The target is a DUF6455 family protein from Rhodobacterales.

Target sequence: MLTKFFERLDARAALVSQMADRVGVDFAENINRAPEVVGDYRAAVMRCTGCTEADRCATIDASVHEVPGYCRNKLLLDRLAVA
Starting antibody, heavy chain then light chain, each numbered sequentially: VH: QVQLVQSGAEVKKPGSSVKVSCKASGGSFDIYISGWVRQAPGQGLEWVGSVFSQIGLINYARKFQGRVTITADKSSNIAYMELTSLRFEDTAVYYCARIEFDFTPRKRGLKYSEMYVWGQGTTVTVSS VL: QSALTQPPSASGSPGQSVTISCTGTYNDIRFGNYLSWYQQHAGKVPKLMIFEVSKRPSGVPDRFSGSKSGNTASLTVSGLQAEDEADYYCSSFSLDGVHEVFGGGTKLTVL

Predicted starting complex, target first:
């Protein structure tokens, strides 16, 4: 069975982690404290996997500490960052 | 457990089309990849194409490009493979297959849980 | 064009170990992480035995093992049993990373 799709899923999960880091969100720690957050994480990865802005997302300057407006995960990440 | 049940055998004339269905029932994972593989009589396995429908990624084998369409209906949980302009050499058993999976974060990458399943096969015979 | 080459046949006696090779063209196996092995008994559907080179799905006995070295993957069946008699196929991505390819298959005979 084809596994090219796993490569894409892994790459987009990395982008989700990078974006989460910008606002101080660690999904693994959040899931440990509140297991229901796992659904939010999976949805975030799937939103990113379907996103067409991956190249733009991957080149964001390391000094940026906010989620850009084009990111489909902005609402979720901003909410988790306040908590 | 996930089970894949395919539509029944088809006898088709050259130049016509066939559409094979693959219905999934059961399953414990929200995310899946569907694939299609065929086997001509006395021959080995040949990949036809695959789809990750949740993200719209579709790949077809080069020899089928332009003649094959793979689709999935999420509401009915049925995948389809349609092959057009049938030739005698398209006579084969056509299998659907599915990887169902789920994932959780790690420090680096993902921890996957997955299950691989094959349908029973659909015999397509192309004859005059 | 990418291809996976397998010996057409292999054999062993009950209790022995047999290794089936799968060699890529254009370094398909050397640089790929997604190599699988399928077992197919006559008249039956294929069954996944090994994925990601060396991983076993639940329900597959540990006497089935996989490995790779360079551009060659190997399936080893230890403690050979009569029911292991089947056709075995390897599968991987082509060099272009877009297409899946199957080996020609190996008929394993248990003597």
């Amino acid at each position: 069975m084809l596994t090219k799709f796993f490569e894409r899923l892994d790459a987009r999960a990395a982008l989700v982690s990078q974006m989460a880091d910008r606002v101080g969100v660690d999904f693994a720690e959040n899931i440990n404290r509140a297991p229901e957050v796992v659904g939010d994480y999976r949805a975030a990865v799937m939103r990113c996997t379907g996103c067409t802005e991956a190249d733009r997302c991957a080149t964001i300057d390391a000094s940026v500490h906010e989620v850009p407006g084009y990111c489909r995960n902005k609402l979720l990440l901003d909410r988790l960052a306040v908590a | 457990q996930v089970q894949l049940v395919q539509s029944g055998a088809e006898v088709k004339k050259p130049g016509s089309s066939v559409k094979v269905s693959c219905k999934a029932s059961g399953g414990s994972f929200d995310i899946y990849i569907s694939g299609w593989v065929r086997q001509a009589p006395g021959q080995g396995l040949e990949w036809v194409g695959s789809v990750f429908s949740q993200i719209g990624l579709i790949n077809y084998a080069r020899k089928f490009q332009g003649r094959v369409t793979i689709t999935a209906d999420k509401s009915s949980n049925i995948a389809y493979m349609e092959l057009t302009s049938l030739r005698f050499e398209d006579t084969a058993v056509y299998y659907c297959a599915r990887i169902e999976f789920d994932f959780t974060p790690r420090k680096r990458g993902l921890k996957y849980s997955e299950m691989y399943v094959w349908g029973q096969g659909t015999t397509v015979t192309v004859s005059s | 064009q990418s291809a996976l080459t397998q010996p057409p046949s292999a054999s062993g006696s009950p209790g022995q170990s047999v290794t089936i090779s799968c060699t890529g063209t254009y370094n398909d196996i050397r640089f790929g992480n997604y190599l699988s092995w399928y077992q197919q008994h006559a008249g039956k559907v294929p069954k996944l035995m090994i994925f990601e080179v060396s991983k076993r799905p639940s329900g597959v006995p540990d006497r089935f093992s996989g490995s790779k070295s360079g551009n060659t993957a190997s399936l080893t069946v230890s403690g050979l049993q009569a029911e292991d008699e089947a056709d075995y196929y390897c599968s991987s991505f082509s060099l272009d990373g877009v297409h899946e390819v199957f080996g020609g298959g190996t008929k394993l005979t248990v003597l």

Every structure here is a computed model, and every verdict on binding comes from a predicted interface score, not from a measurement.

The first variant carried two heavy-chain edits, I33->R/F52->Q, and was a predicted loss for binding, so the starting design remained the parent sequence. In the parent sequence, I33 in CDR-H1 and F52 in CDR-H2 both sat against the target's F5, and F52 also reached M46. The variant's modelled pose was too uncertain to read contacts from. A likely reason is that a charged arginine and a polar glutamine suit this greasy patch poorly.

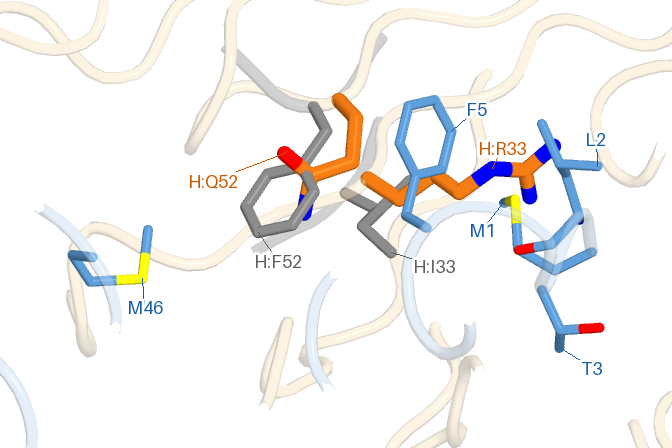
Heavy-chain I33->R/F52->Q, with the variant laid onto the earlier design's pose, near target residues M1, L2, T3, F5 and M46; old side chains are gray, new ones orange and the target's residues blue. The close-ups each come from a single predicted structure, whose polar contacts are dashed; a bond that most other predictions lack is treated as absent in the text.

With heavy-chain V51->M/P105->V, the overall complex seemed more loosely bound in the prediction, and the edits were dropped. V51, in CDR-H2, had only brushed the target's F5. P105, in CDR-H3, had nestled among F27, A28, I31 and Y41. Valine is also apolar, but smaller than that pocket's other possible fillers, so lost contact there may have contributed. No trustworthy pose was available to check this.

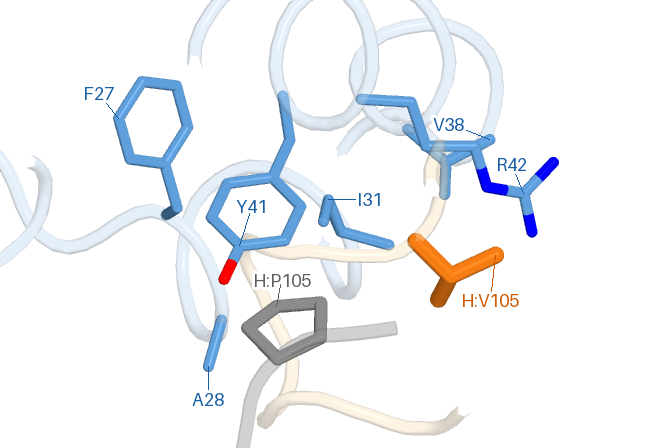
Heavy-chain P105->V, laid onto the earlier design's pose, near target residues F27, A28, I31, V38, Y41 and R42.

Next came heavy-chain P105->I/L110->T, both in CDR-H3. The parent sequence was matched, by prediction, as a binder of the target, and it was kept. I105 held on to F27, A28 and Y41 but let go of I31. L110 had rested on L9, A13 and Y41; T110 instead formed a hydrogen bond with Y41. Elsewhere, heavy-chain D102 lost its packing against R42 and F103 lost M46. The new hydrogen bond may have offset some of the lost apolar contact.

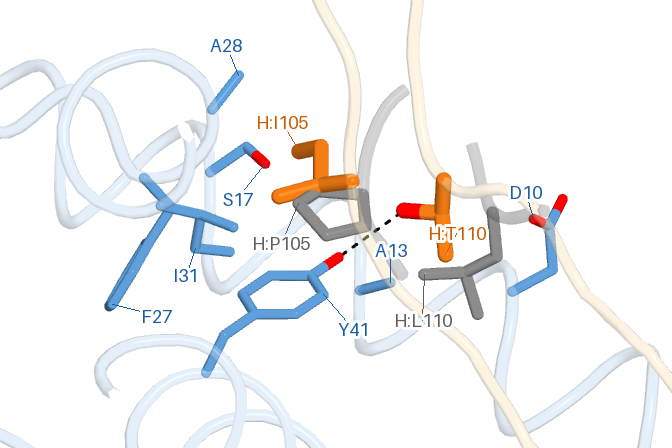
Heavy-chain P105->I/L110->T near target residues D10, A13, S17, F27, A28, I31 and Y41.

Heavy-chain L110->T returned, now paired with light-chain V98->I. This pair was expected to lower affinity for the target, and the parent sequence stood. V98, in CDR-L3, had made only slight contact with the target's K4. The same threonine had just appeared in a variant predicted to be neutral, so it can't simply be blamed here. With no dependable pose, the contacts don't settle the matter.

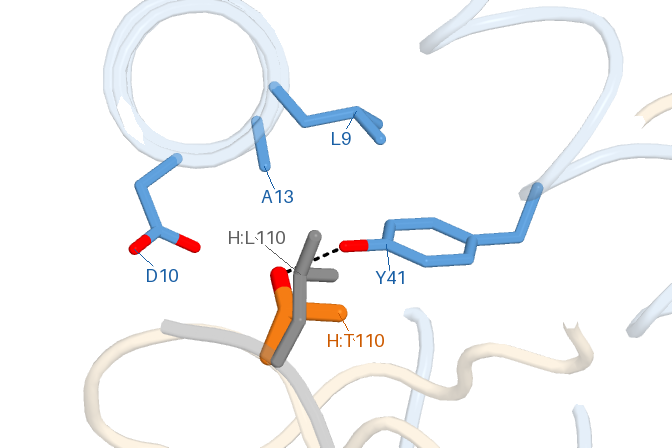
Heavy-chain L110->T near target residues L9, D10, A13 and Y41.

Grafting heavy-chain I31->V/Y112->F onto the parent sequence loosened its predicted grip on the target, so neither edit was carried forward. I31, in CDR-H1, had lain against M46. Y112, in CDR-H3, had touched F6, L9 and D10 and hydrogen-bonded to D10. Phenylalanine keeps the ring but has no hydroxyl, so it can't make that side-chain hydrogen bond, which is a plausible part of the loss. The variant's own contacts were too uncertain to report.

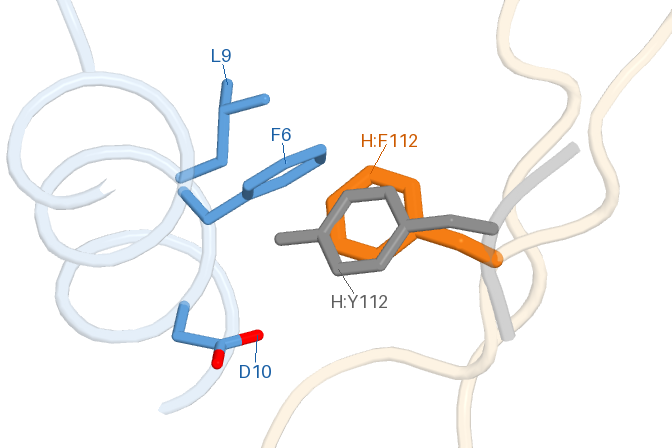
Heavy-chain Y112->F near target residues F6, L9 and D10.

Predicted binding to the target under heavy-chain I31->P and light-chain E100->Y was impaired, and the parent sequence was retained. I31 had its contact with M46. E100, in CDR-L3, had rested on M1, with its side chain hydrogen-bonded to the backbone of M1 and L2. Swapping the acidic group for a larger aromatic one may have disturbed that arrangement, though the model gave no reliable view of the result.

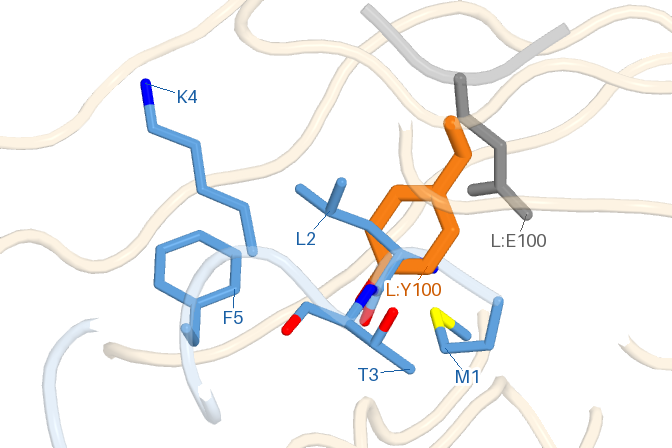
Light-chain E100->Y, laid onto the earlier design's pose, near target residues M1, L2, T3, K4 and F5.

Three heavy-chain edits, F52->N/F101->Y/Y116->R, were together a predicted loss for binding and went no further. F52 had covered F5 and M46, and F101, in CDR-H3, had covered F6 and L9; Y116, also in CDR-H3, had only grazed F6. All three edits introduced more polar side chains beside apolar target residues, which probably didn't help. The pose was too unsure to show which mattered most.

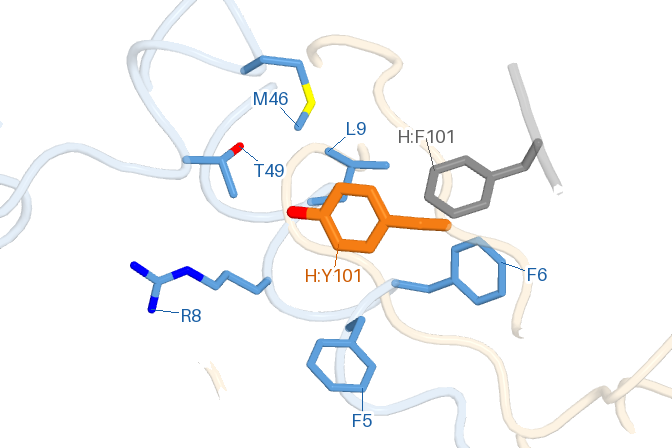
Heavy-chain F101->Y, laid onto the earlier design's pose, near target residues F5, F6, R8, L9, M46 and T49.

With heavy-chain S28->T and light-chain F93->Y, the overall complex seemed far more tightly bound in the prediction, and this variant became the parent sequence. Position 28, in CDR-H1, had no steady target contact before or after. F93, in CDR-L3, had rested on L2, T3 and K4; Y93 kept K4 and hydrogen-bonded to the backbone of M1. Tyrosine's added hydroxyl makes such a bond possible, a reasonable but unisolated explanation. Heavy-chain V37 also gained M1, while light-chain Y34 exchanged T3 for K4 and heavy-chain F103 lost M46.

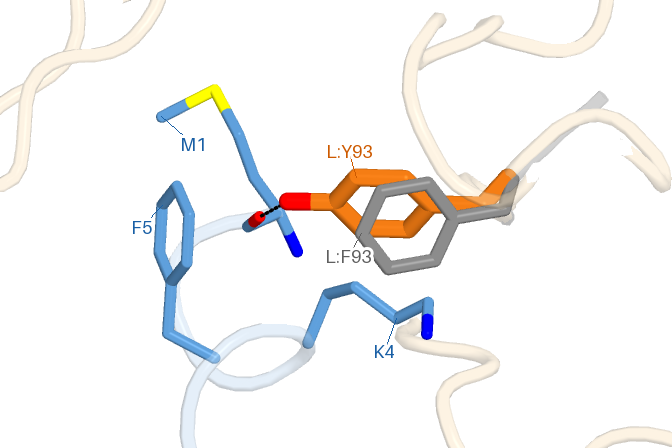
Light-chain F93->Y, with the old binder laid onto the new pose, near target residues M1, K4 and F5.

Next, heavy-chain G35->L was combined with light-chain S36->T/F51->S. The parent sequence remained much the better predicted binder of the target, and was kept. G35, in CDR-H1, had lightly touched L2. S36, in CDR-L1, had hydrogen-bonded to the backbone of M1, and F51, in the framework, had leaned on T3. None of the three replacements held a steady contact, and the pose shifted. Losing the light chain's hold near the target's start may explain much of the drop, despite new heavy-chain contacts from I31 to F5, F103 to M46 and P105 to F27.

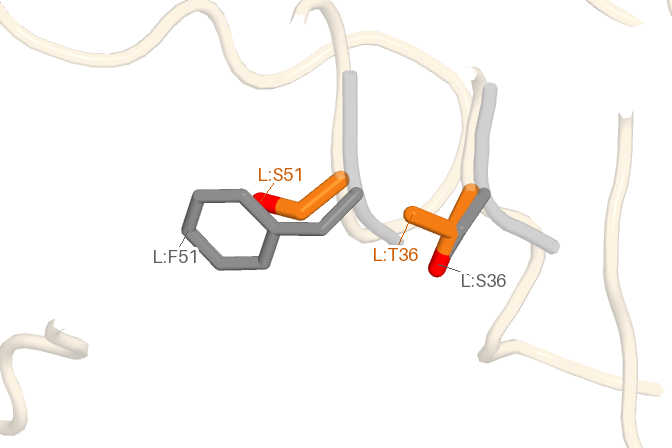
Light-chain S36->T/F51->S, with the old binder laid onto the new pose; no target residue is close enough to be drawn.

Heavy-chain Q54->I/I55->E, side by side in CDR-H2, was expected to lower affinity for the target sharply, so the parent sequence stayed. I54 kept Q54's contact with M46 and added F5. E55 gave up I55's contacts with M46, T49 and G50 for a salt bridge with R8, a natural pairing of opposite charges. The pose shifted too, and F52 lost L9 and M46 while V37 lost M1. Those losses may have outweighed the salt bridge.

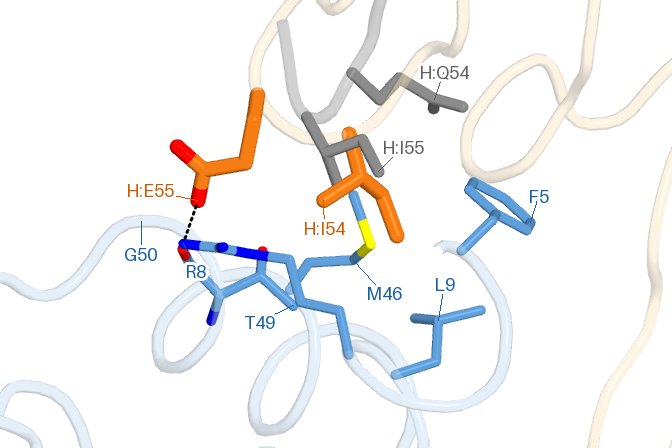
Heavy-chain Q54->I/I55->E, with the old binder laid onto the new pose, near target residues F5, R8, L9, M46, T49 and G50.

Grafting heavy-chain Q54->I/L110->V onto the parent sequence greatly loosened its predicted grip on the target, and both edits were set aside. Q54 had rested on M46, and L110 on L9, A13 and Y41. Both replacements are apolar, so lost greasiness isn't an obvious cause. Without a confident model of the variant, the reason stayed open.

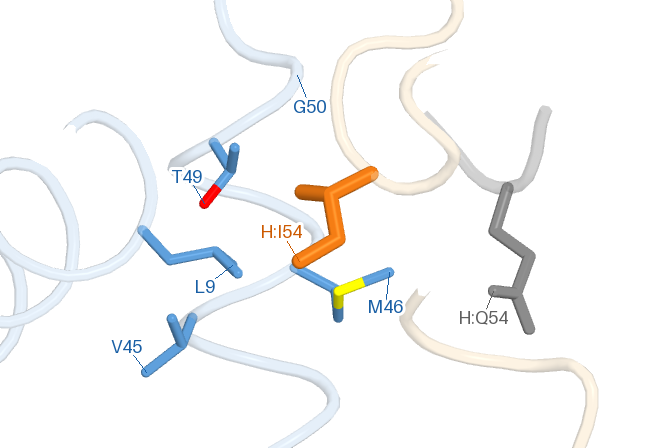
Heavy-chain Q54->I, laid onto the earlier design's pose, near target residues L9, V45, M46, T49 and G50.

Predicted binding to the target under heavy-chain I33->V/K107->G was impaired, and the parent sequence remained. I33 had touched L2, F5 and F6; the smaller V33 held none of them steadily, which may have hurt. K107, in CDR-H3, had no steady contact, and G107 merely skimmed S17. The pose shifted: I55 and F101 gained F5 and P105 gained F27, but V37 lost M1 and F52 lost L9 and M46.

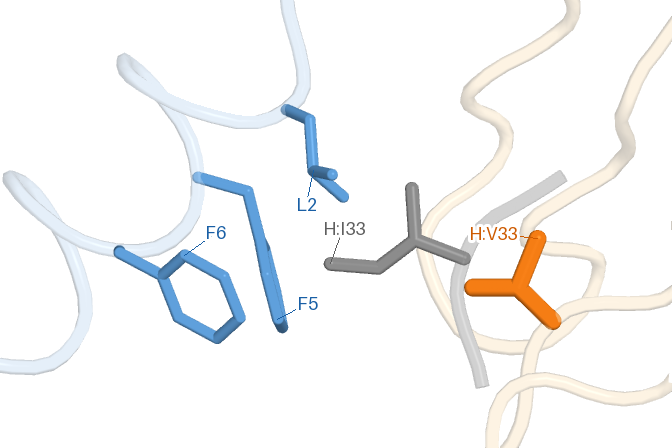
Heavy-chain I33->V near target residues L2, F5 and F6.

Heavy-chain I55->E/R108->K was a predicted gain for binding, and became the parent sequence. I55 had covered M46, T49 and G50, whereas E55 only skirted F5. Position 108, in CDR-H3, had no steady contact either way, and lysine preserved its positive charge. The binder settled into a different pose, and these local contacts don't explain the improvement.

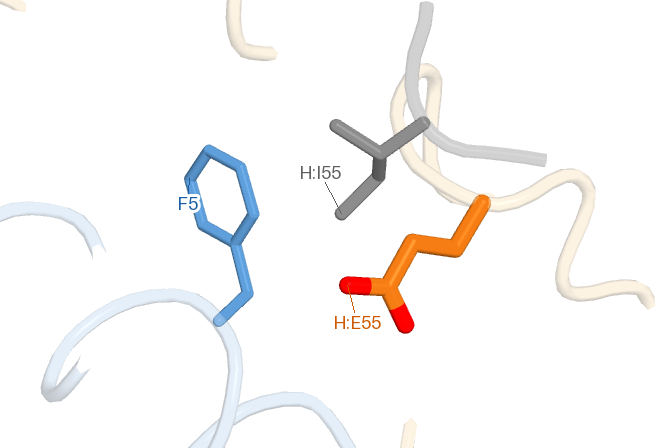
Heavy-chain I55->E, with the old binder laid onto the new pose, near target residue F5.

With heavy-chain D30->Y/F52->Y, the overall complex seemed far more loosely bound in the prediction, and the parent sequence was kept. In CDR-H1, Y30 gained R42 and M46, where D30 had barely met M46. In CDR-H2, Y52 kept L2 but lost F5. Tyrosine's polar hydroxyl may fit less well than phenylalanine beside F5, though that hardly accounts for so large a drop.

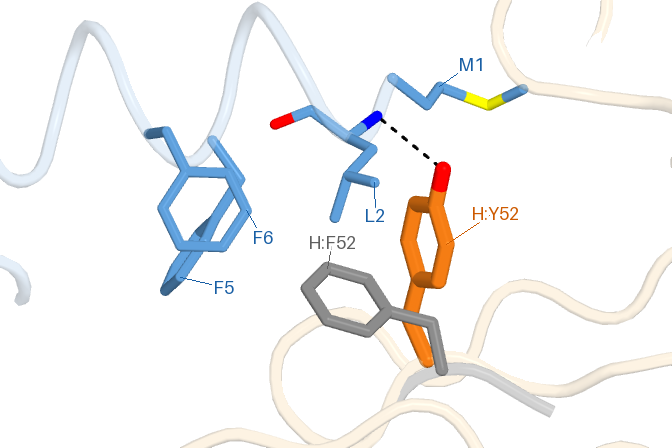
Heavy-chain F52->Y near target residues M1, L2, F5 and F6.

Heavy-chain D102->G/L110->V then joined light-chain V98->I. The parent sequence was outperformed, by prediction, as a binder of the target, and the variant replaced it. D102, in CDR-H3, had a salt bridge with R42; G102 kept only a faint contact. V110 retained L9 but lost A13 and Y41, and I31 lost L9. On the light chain, I98 gained L2, and L95 formed a backbone-to-backbone hydrogen bond with L2. That firmer hold on L2 may have repaid the lost salt bridge.

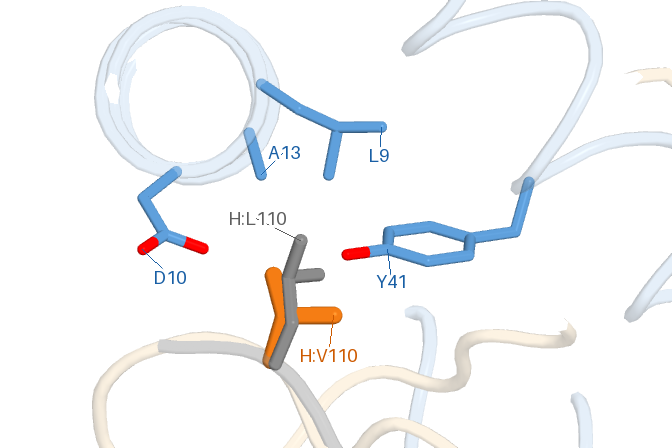
Heavy-chain L110->V near target residues L9, D10, A13 and Y41.

Heavy-chain D30->P/I33->V/Q54->I was expected to lower affinity for the target, so none of it was adopted. P30 lost D30's faint touch on M46, and V33 lost I33's contact with L2. I54 stayed against F5, as Q54 had, but neighboring E55 let go of it. Valine's smaller side chain may again have cost contact at position 33.

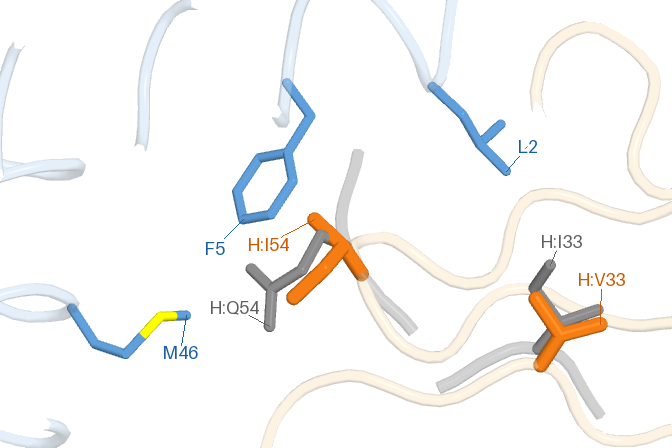
Heavy-chain D30->P/I33->V/Q54->I, showing Q54->I and I33->V near target residues L2, F5 and M46.

Grafting heavy-chain Q54->V/L57->S/F101->L onto the parent sequence greatly loosened its predicted grip on the target, and the parent sequence stood. V54 kept F5 and L101 kept F6, but S57, in CDR-H2, lost L57's contact with M1. I33 also lost L2, E55 lost F5, and the L95 backbone hydrogen bond to L2 disappeared. Small, polar serine in place of leucine may have weakened the hold on M1.

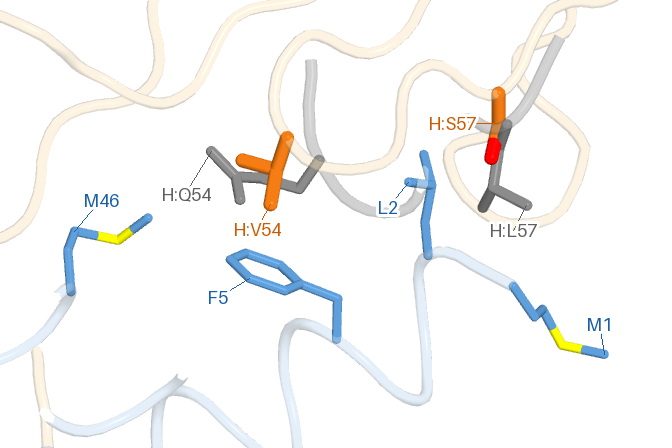
Heavy-chain Q54->V/L57->S near target residues M1, L2, F5 and M46.

The overall best was therefore the variant with heavy-chain D102->G/L110->V and light-chain V98->I, added to the edits already carried forward. It was predicted to bind far better than the starting design.

Final antibody, heavy chain then light chain: VH: QVQLVQSGAEVKKPGSSVKVSCKASGGTFDIYISGWVRQAPGQGLEWVGSVFSQEGLINYARKFQGRVTITADKSSNIAYMELTSLRFEDTAVYYCARIEFGFTPRKKGVKYSEMYVWGQGTTVTVSS VL: QSALTQPPSASGSPGQSVTISCTGTYNDIRFGNYLSWYQQHAGKVPKLMIFEVSKRPSGVPDRFSGSKSGNTASLTVSGLQAEDEADYYCSSYSLDGIHEVFGGGTKLTVL

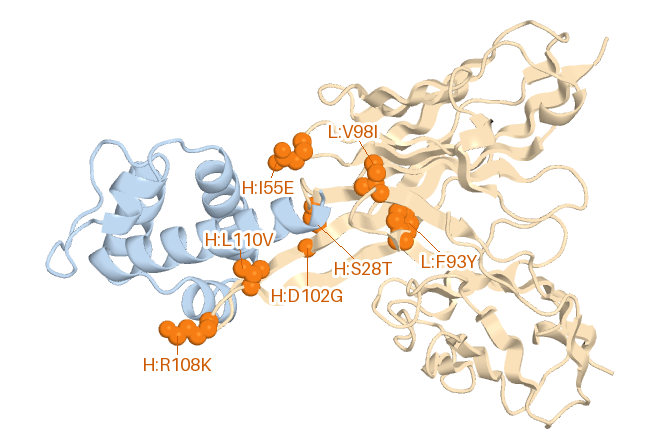
The whole final complex, with the target in pale blue, the binder in pale orange and the side chains that differ from the start as orange spheres.

The predictions favor a binder that is mostly apolar where it meets this target. On the heavy chain, keep isoleucine at 31 and 33 and phenylalanine at 52 and 101, facing the greasy stretch around L2, F5, F6 and M46; every variant that changed one of them fared worse, though always alongside other edits. Leucine at 57 deserves the same caution. Keep Y112, which can both pack and hydrogen-bond to D10. F103 and P105 cover the patch from F27 to M46; F103 was never varied, and P105 tolerated isoleucine in one neutral pair. Avoid isoleucine or valine at 54, since all four variants with them lost ground. Position 55 accepted glutamate beside Q54, and 110 accepted valine in one winning combination but not in another. The salt bridge from D102 to R42 seems dispensable. On the light chain, tyrosine at 93 and isoleucine at 98 appeared in improved variants, near M1, K4 and L2, while E100 is best left alone. Because no edit was tested by itself, these remain leanings rather than rules.